# Side-chain swaps in a minibinder against GTP cyclohydrolase 1

The target was GTP cyclohydrolase 1 from Coxiella burnetii.

Target sequence: MSNTIADHVKAILIALGEDPNREGLRDTPKRYEKALEHLTKGYHEKLPSVVKKAVFQSGMDEMVILKDIELYSLCEHHLLPFIGRCHVAYLPSGKIIGISKLARIVDMFAKRLQVQENLTKQIAEAILTATEAKGVGVIIEAKHLCMMMRGVEKQNSEMTTSVMLGTFRKDDRTRSEFLSLIRK

Starting minibinder: MTAEEELIKFYDAFFSDKSEETREAARRLIRKAYKLKMSESALYQMDLALVLMGTIKGPEGERNLNRLIALLEKEAEEIANQ

Structure prediction before any mutation:
Amino acid sequence: MSNTIADHVKAILIALGEDPNREGLRDTPKRYEKALEHLTKGYHEKLPSVVKKAVFQSGMDEMVILKDIELYSLCEHHLLPFIGRCHVAYLPSGKIIGISKLARIVDMFAKRLQVQENLTKQIAEAILTATEAKGVGVIIEAKHLCMMMRGVEKQNSEMTTSVMLGTFRKDDRTRSEFLSLIRK
Amino acid sequence: MTAEEELIKFYDAFFSDKSEETREAARRLIRKAYKLKMSESALYQMDLALVLMGTIKGPEGERNLNRLIALLEKEAEEIANQ
Repeated sequence: MSNTIADHVKAILIALGEDPNREGLRDTPKRYEKALEHLTKGYHEKLPSVVKKAVFQSGMDEMVILKDIELYSLCEHHLLPFIGRCHVAYLPSGKIIGISKLARIVDMFAKRLQVQENLTKQIAEAILTATEAKGVGVIIEAKHLCMMMRGVEKQNSEMTTSVMLGTFRKDDRTRSEFLSLIRK
Repeated sequence: MTAEEELIKFYDAFFSDKSEETREAARRLIRKAYKLKMSESALYQMDLALVLMGTIKGPEGERNLNRLIALLEKEAEEIANQ
């Protein structure tokens, strides 16, 4: 028996009392499979493969920031999206990483079933590992569709999570600089 | 046929058990998503959410689907205005 995602979606439709062969549902299992595979492909990625050889020796000693990274993830509680943005920064200590790889690290963890708090921590620790930075800061601001759909009053609520490592945790000036720069 | 037209055609069929108001709301959302040039990840996430919520039958399910469509439309506008 096939265990494809599309086969399981078809089984869900049958369990809901639907006819999976009706015109409106005929293509649904495969379309859902394609979307779900895309949004969970981070499970098949590993940090060394994502970063590859894009870590360079550098004398850079100022904060590196990439803000407003688009974030698309799935809440593990209901399999419903949370949508928002991720801000990342690190203070180099002899190594820098390619800017596009910061966004790729975010995507690797976001494209999984997730809890926003865990996602924030995973990204921060991965950046620290890849760069051996003096410190790392990561902030996620996202709206959770499951909470938004429970009432109209919750449509504008954003969940903010923050992880500060090393100098970002210990030095108020570093943390304040980061917060100031992501608001510009 | 364009990708936008293919998606509209798919959802017209998928929502055949819903009201015409709901089908038109979905068409507006899809047209807006393409007008605003939403990313591949955003379009896949929209697809996943619409399919998941669109399988729920009954008046409560349709109300929840319409709330989802409105929220997705609002998020698309907010992203485009950044």

All structures and effects on binding described here were computed predictions rather than measurements.

## The middle of helix 3 and the flanking helices

Trial 1 made the swap V51W in binder helix 3, and the variant was predicted to bind more weakly than the starting design. Neither version settled into a reliable position on the target, so there were no trustworthy contacts to explain why the bulky tryptophan fared worse. The start remained the template, meaning the best design so far and the one that received the next swap.

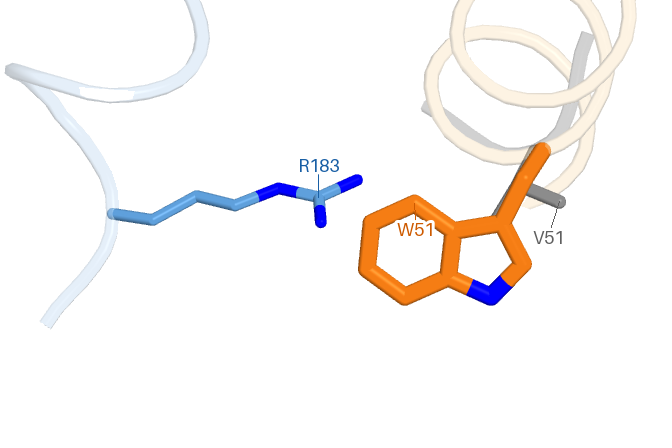
V51W near target R183, with the old binder overlaid on the new pose, the old side chain in gray, the new one in orange and the target residue in blue. The close-ups each come from a single predicted structure, whose polar contacts are dashed; some don't hold up in repeat predictions, and the text doesn't count them.

Trial 2 was E75K in binder helix 4, and its predicted affinity, set against the template, came out behind. The swap turned a negative side chain into a positive one, but the binder's placement was uncertain both before and after, so the loss could not be tied to any target residue. E75 stayed.

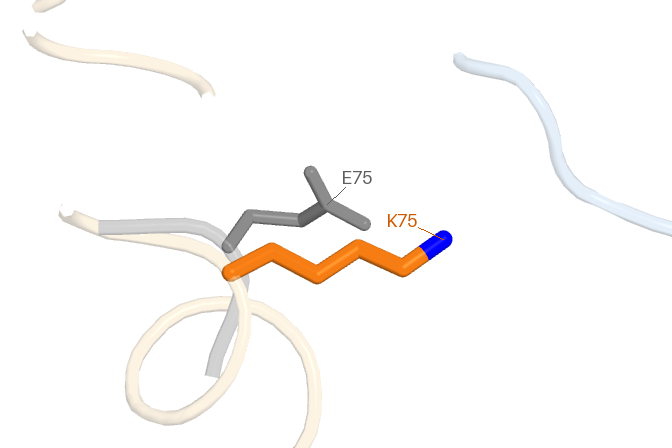
E75K with the old binder overlaid on the new pose and no target residue near enough to draw.

Trial 3, A49P, fell into the compromised class for predicted affinity and was dropped. Proline lacks the backbone amide hydrogen that helical hydrogen bonding needs, so it may have distorted binder helix 3. That inference rested on general chemistry alone, since neither pose was dependable.

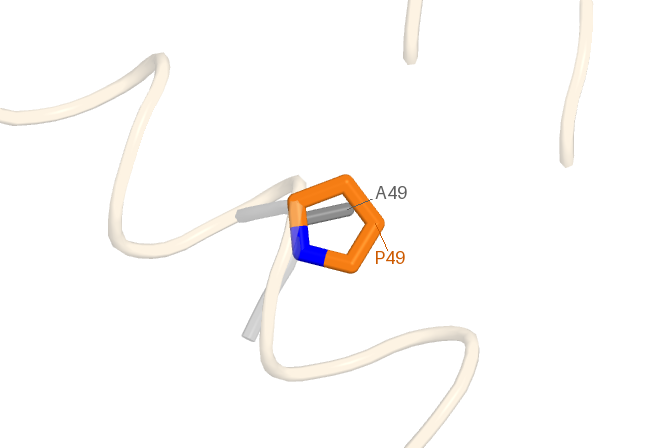
A49P with the old binder superimposed on the new pose and no target residue within drawing range.

In trial 4, the A13S variant was expected to show weaker binding than the template. Serine added a hydroxyl to a small side chain in binder helix 1, and it generally favors helices less than alanine does. With the docking still unresolved, the cause remained open, and A13 was kept.

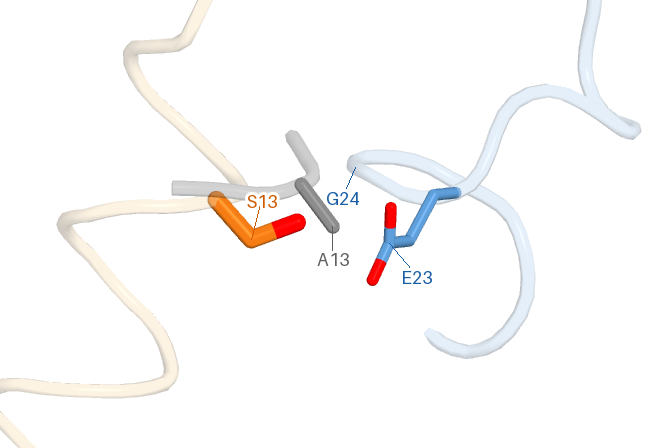
A13S beside target E23 and G24.

Trial 5 was V51M, and its computed affinity came out far ahead of the template's. Where the valine version had no credible pose, binder M51 lay against T28, R31 and Y32 on a target helix. Methionine is long, unbranched and flexible, which suits a surface made of a tyrosine ring and the hydrocarbon stem of an arginine. A plausible reading was that valine could not reach this surface, while tryptophan was too broad and rigid to fit it. V51M became the template.

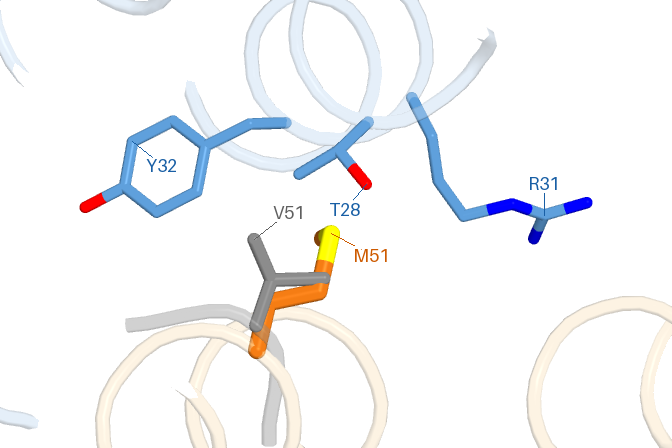
V51M with target T28, R31 and Y32.

## The face toward the target's N-terminal region

Trial 6, F14I in binder helix 1, left predicted affinity severely compromised. Binder F14 had rested on target L25 and T28, where a loop runs into a helix. Isoleucine met target G24 instead, and elsewhere binder E75 lost its contact with target I83. Both side chains are hydrophobic, so the reach and flat face of the ring probably mattered more than greasiness alone. The template kept F14.

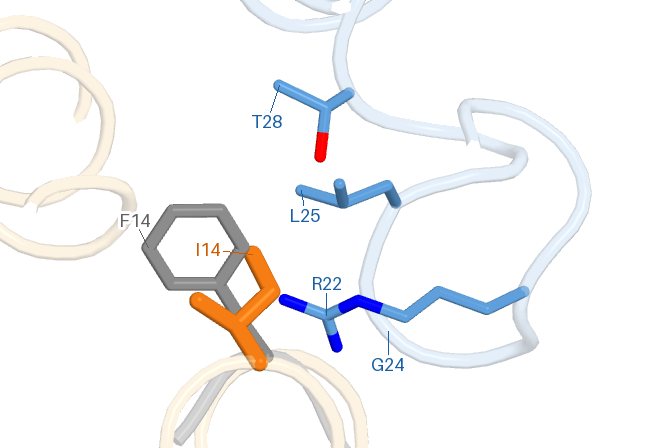
F14I with target R22, G24, L25 and T28.

Trial 7 tested L52N in helix 3, and the variant was predicted to bind far more weakly than the template. Binder L52 had leaned on target Y32, the same ring that its neighbor M51 used. With asparagine, the binder could no longer be placed with confidence. A polar amide was presumably a poor substitute for leucine's hydrocarbon against that ring, and the swap was rejected.

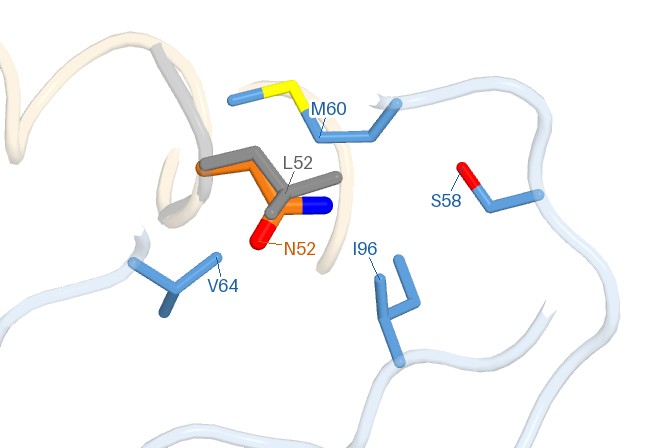
L52N with the old binder overlaid on the new pose, showing target S58, M60, V64 and I96.

Trial 8 was T55V, near the end of helix 3, and its modelled affinity came out far behind the template's. Binder T55 had only grazed target L13, yet the valine variant had no reliable pose. Valine has nearly the same shape as threonine, with a methyl in place of the hydroxyl, and the contacts did not explain so large a drop. T55 stayed in the template.

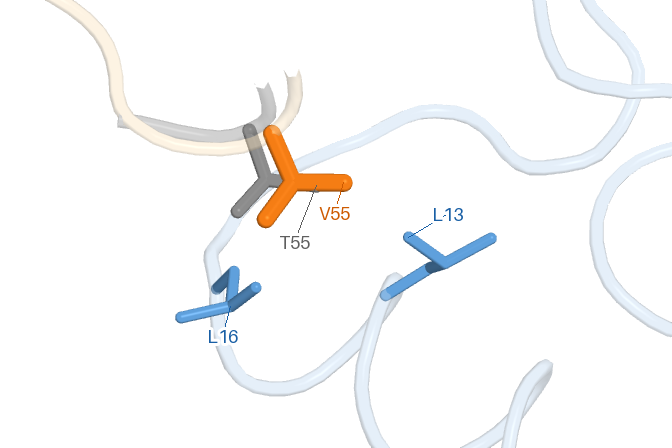
T55V next to target L13 and L16.

## The start of helix 3

For trial 9, Y44F, the predicted affinity class was compromised. Binder Y44 had lain along target K34, A35 and H38. Phenylalanine kept those neighbors and added target L39, but on helix 4, binder E75 came away from target I83. Binder E78 also lost its salt bridge to target K143 and moved away from the like-charged target E158. Removing the hydroxyl may have shifted how the whole binder sat, so an added local contact was no guarantee of a better design. Y44 was retained.

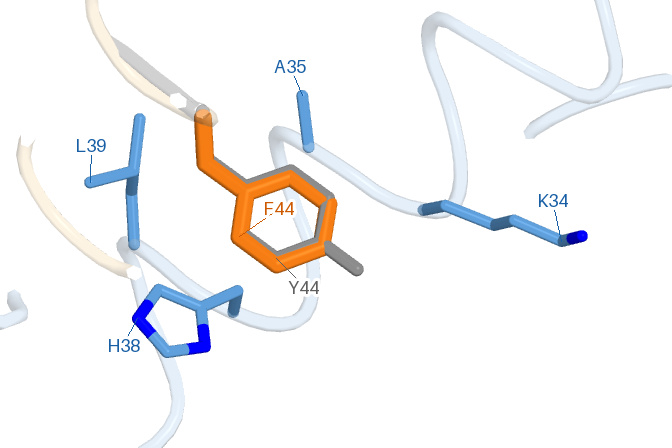
Y44F with target K34, A35, H38 and L39.

In trial 10, S41M was expected to bind less tightly than the template. Binder S41 had hydrogen bonded to target H38 and K111 while touching target Y72. Methionine touched the same residues without the hydrogen bonds, and binder E75 again lost target I83. This polar spot seemed to suit a small hydroxyl better than a long nonpolar chain, and the serine stayed.

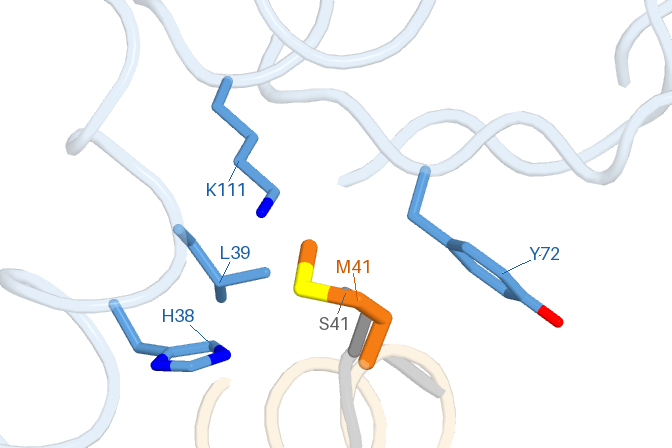
S41M among target H38, L39, Y72 and K111.

## The target loop from E18 to L25

Trial 11 was F14E, and against the template its predicted affinity came out behind. Glutamate gave up the ring's nonpolar contact with target L25 and T28, touching target G24 and hydrogen bonding to T28 instead. Binder K57 also stopped lying against target E18. The new hydrogen bond might explain why the loss was smaller than with isoleucine, but both replacements left target L25 behind. F14 was kept.

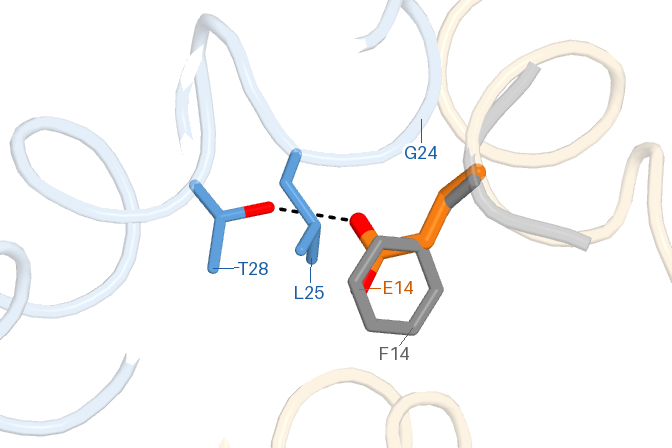
F14E with target G24, L25 and T28.

Trial 12, K57R in the binder loop after helix 3, was classed as heavily compromised in computed affinity. Lysine had both nestled against target E18 and formed a salt bridge with it, whereas arginine kept only the salt bridge. Farther off, binder L48 lost target L36, binder K74 lost a hydrogen bond to target N156, and binder E78 lost its salt bridge to target K143. The broader guanidinium group may have nudged the binder out of register, even with the charge conserved. The swap was discarded.

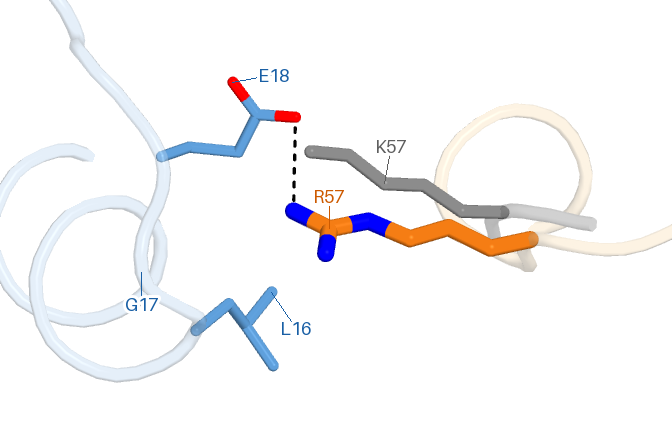
K57R beside target L16, G17 and E18.

## The target's strands

Trial 13 made Q45M in helix 3, and the variant was predicted to bind more strongly than the template. Binder Q45 had sat against target L39, Y72 and P81, hydrogen bonding to the backbone of target S73 and F82. Methionine surrendered those bonds, kept the nonpolar neighbors and also pressed against target S73 and I83.

The pocket was largely hydrophobic, so filling it was probably worth more than burying an amide, whose hydrogen bonds partly just replace those it had with water. The gain came even though binder E78 lost its salt bridge to target K143 and binder K57 fitted less closely to target E18. The template became Q45M/V51M.

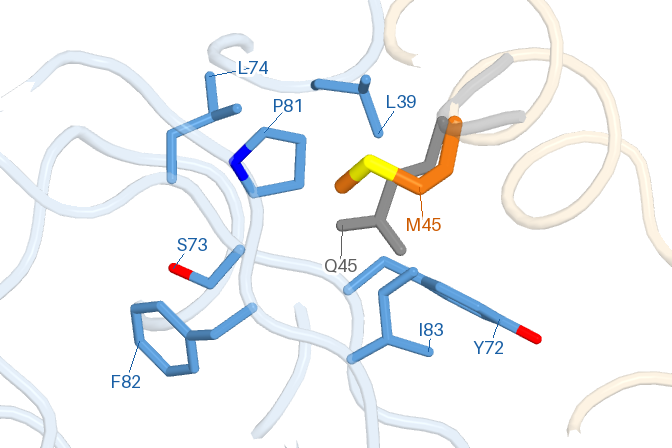
Q45M with target L39, Y72, S73, L74, P81, F82 and I83.

Trial 14 was E75L, and its modelled affinity came out about even with the template's. Binder E75 had touched target I83 and paired with the charge of target K143, and leucine kept only the I83 contact. Either the salt bridge was worth little, as is common near solvent, or the nonpolar contact made up for it. With no clear gain, E75 remained.

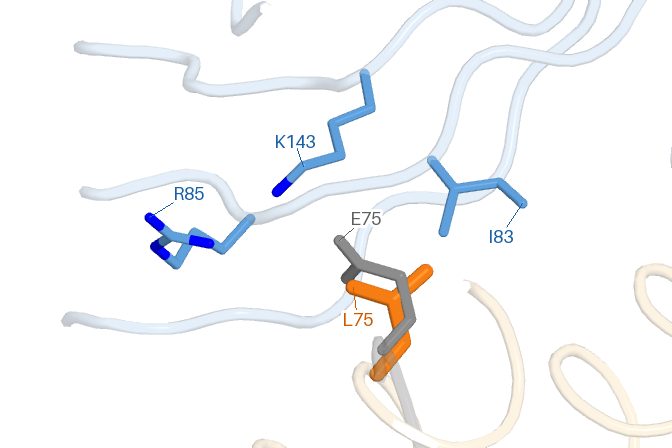
E75L near target I83, R85 and K143.

## Helix 3 along the target's helices

Trial 15, T55L, landed in the improved class for predicted affinity. Threonine had only brushed target L13, whereas leucine made full contact with it. Valine had fared very poorly here, though on an earlier template, so hydrophobicity alone was an unlikely explanation. Leucine reaches farther than either β-branched residue and is more comfortable in a helix, and either property could have helped. The template became Q45M/V51M/T55L.

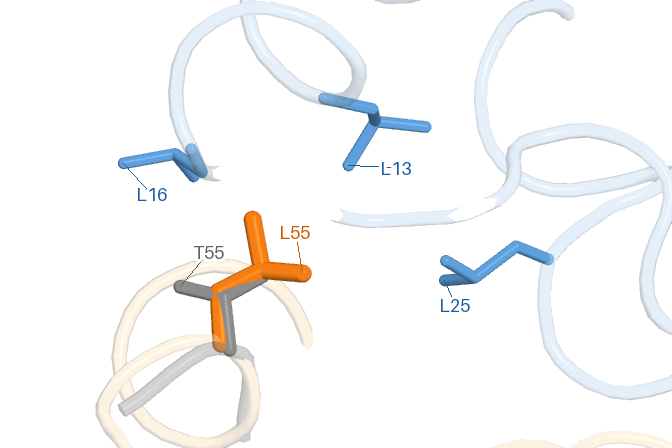
T55L with target L13, L16 and L25.

In trial 16, the D47F variant was expected to show weaker binding than the template. Binder D47 had sat against target R31 in a salt bridge, while phenylalanine found no consistent partner on the target. An aromatic ring can stack on arginine, but this position apparently suited a countercharge better. D47 was kept.

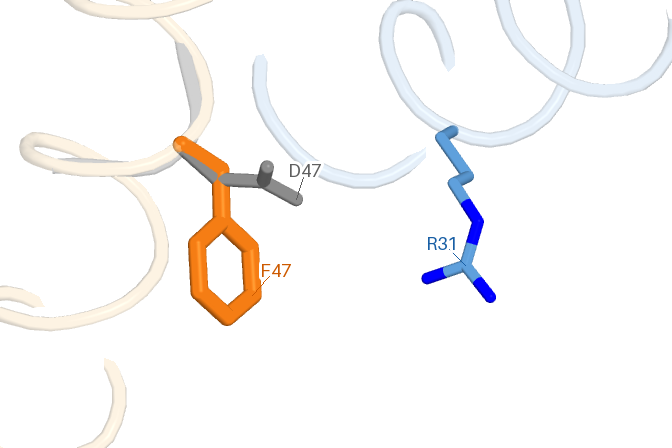
D47F and target R31.

## Helix 4 near target K143

Trial 17 was K74F, and its computed affinity came out roughly level with the template's. Binder K74 had been close to the like charge of target K143. Phenylalanine removed that pairing but only skimmed K143. Flexible lysines can turn away from each other, so there was probably little repulsion to relieve, and the ring found little surface to cover. The swap was not carried forward.

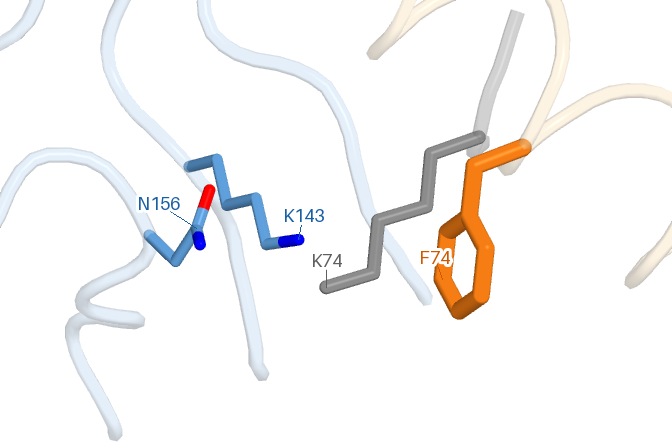
K74F with target K143 and N156.

## The whole interface

The best design of the series was Q45M/V51M/T55L. It ranked far above the start in predicted binding, and its interface was modelled with confidence.

Final sequence: MTAEEELIKFYDAFFSDKSEETREAARRLIRKAYKLKMSESALYMMDLALMLMGLIKGPEGERNLNRLIALLEKEAEEIANQ

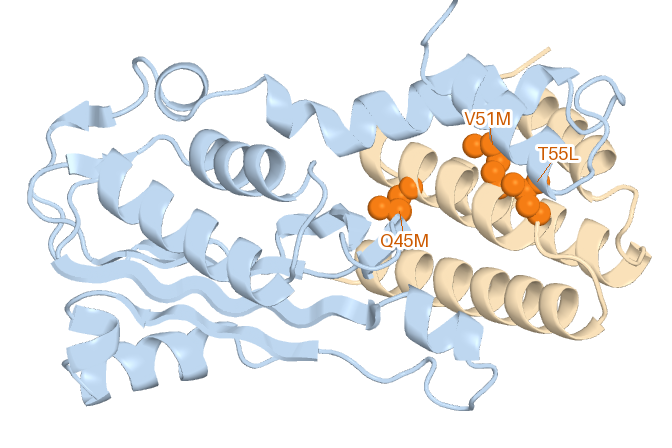
The final complex, with the target in pale blue, the binder in pale orange and the Q45M/V51M/T55L side chains as orange spheres.

The predictions favored an interface carried by binder helix 3, with nonpolar side chains long enough to reach the target. Methionine suited position 51, against target R31 and Y32, and position 45, in the pocket around target L39, Y72, P81 and I83. Leucine suited position 52 on target Y32 and position 55 on target L13. Binder L48 lay among target Y32, A35, L36 and L39, although it was never varied. On helix 1, the preferred residue at position 14 was phenylalanine, over target L25 and T28.

Around that core, the predictions favored specific polar residues: serine at 41 for target H38 and K111, tyrosine at 44 along target K34 and H38, aspartate at 47 for target R31, and lysine at 57 for target E18. Binder positions 74 and 75 tolerated the hydrophobic swaps tried there without benefiting from them.

The changes to avoid, by these predictions, were a polar residue at 52, loss of the ring at 14, valine at 51 or 55, tryptophan at 51, and hydrophobic replacements at 41 or 47. Even the conservative-looking Y44F and K57R were disfavored. So were A49P, A13S and E75K, although these were tested only on a binder with no dependable pose.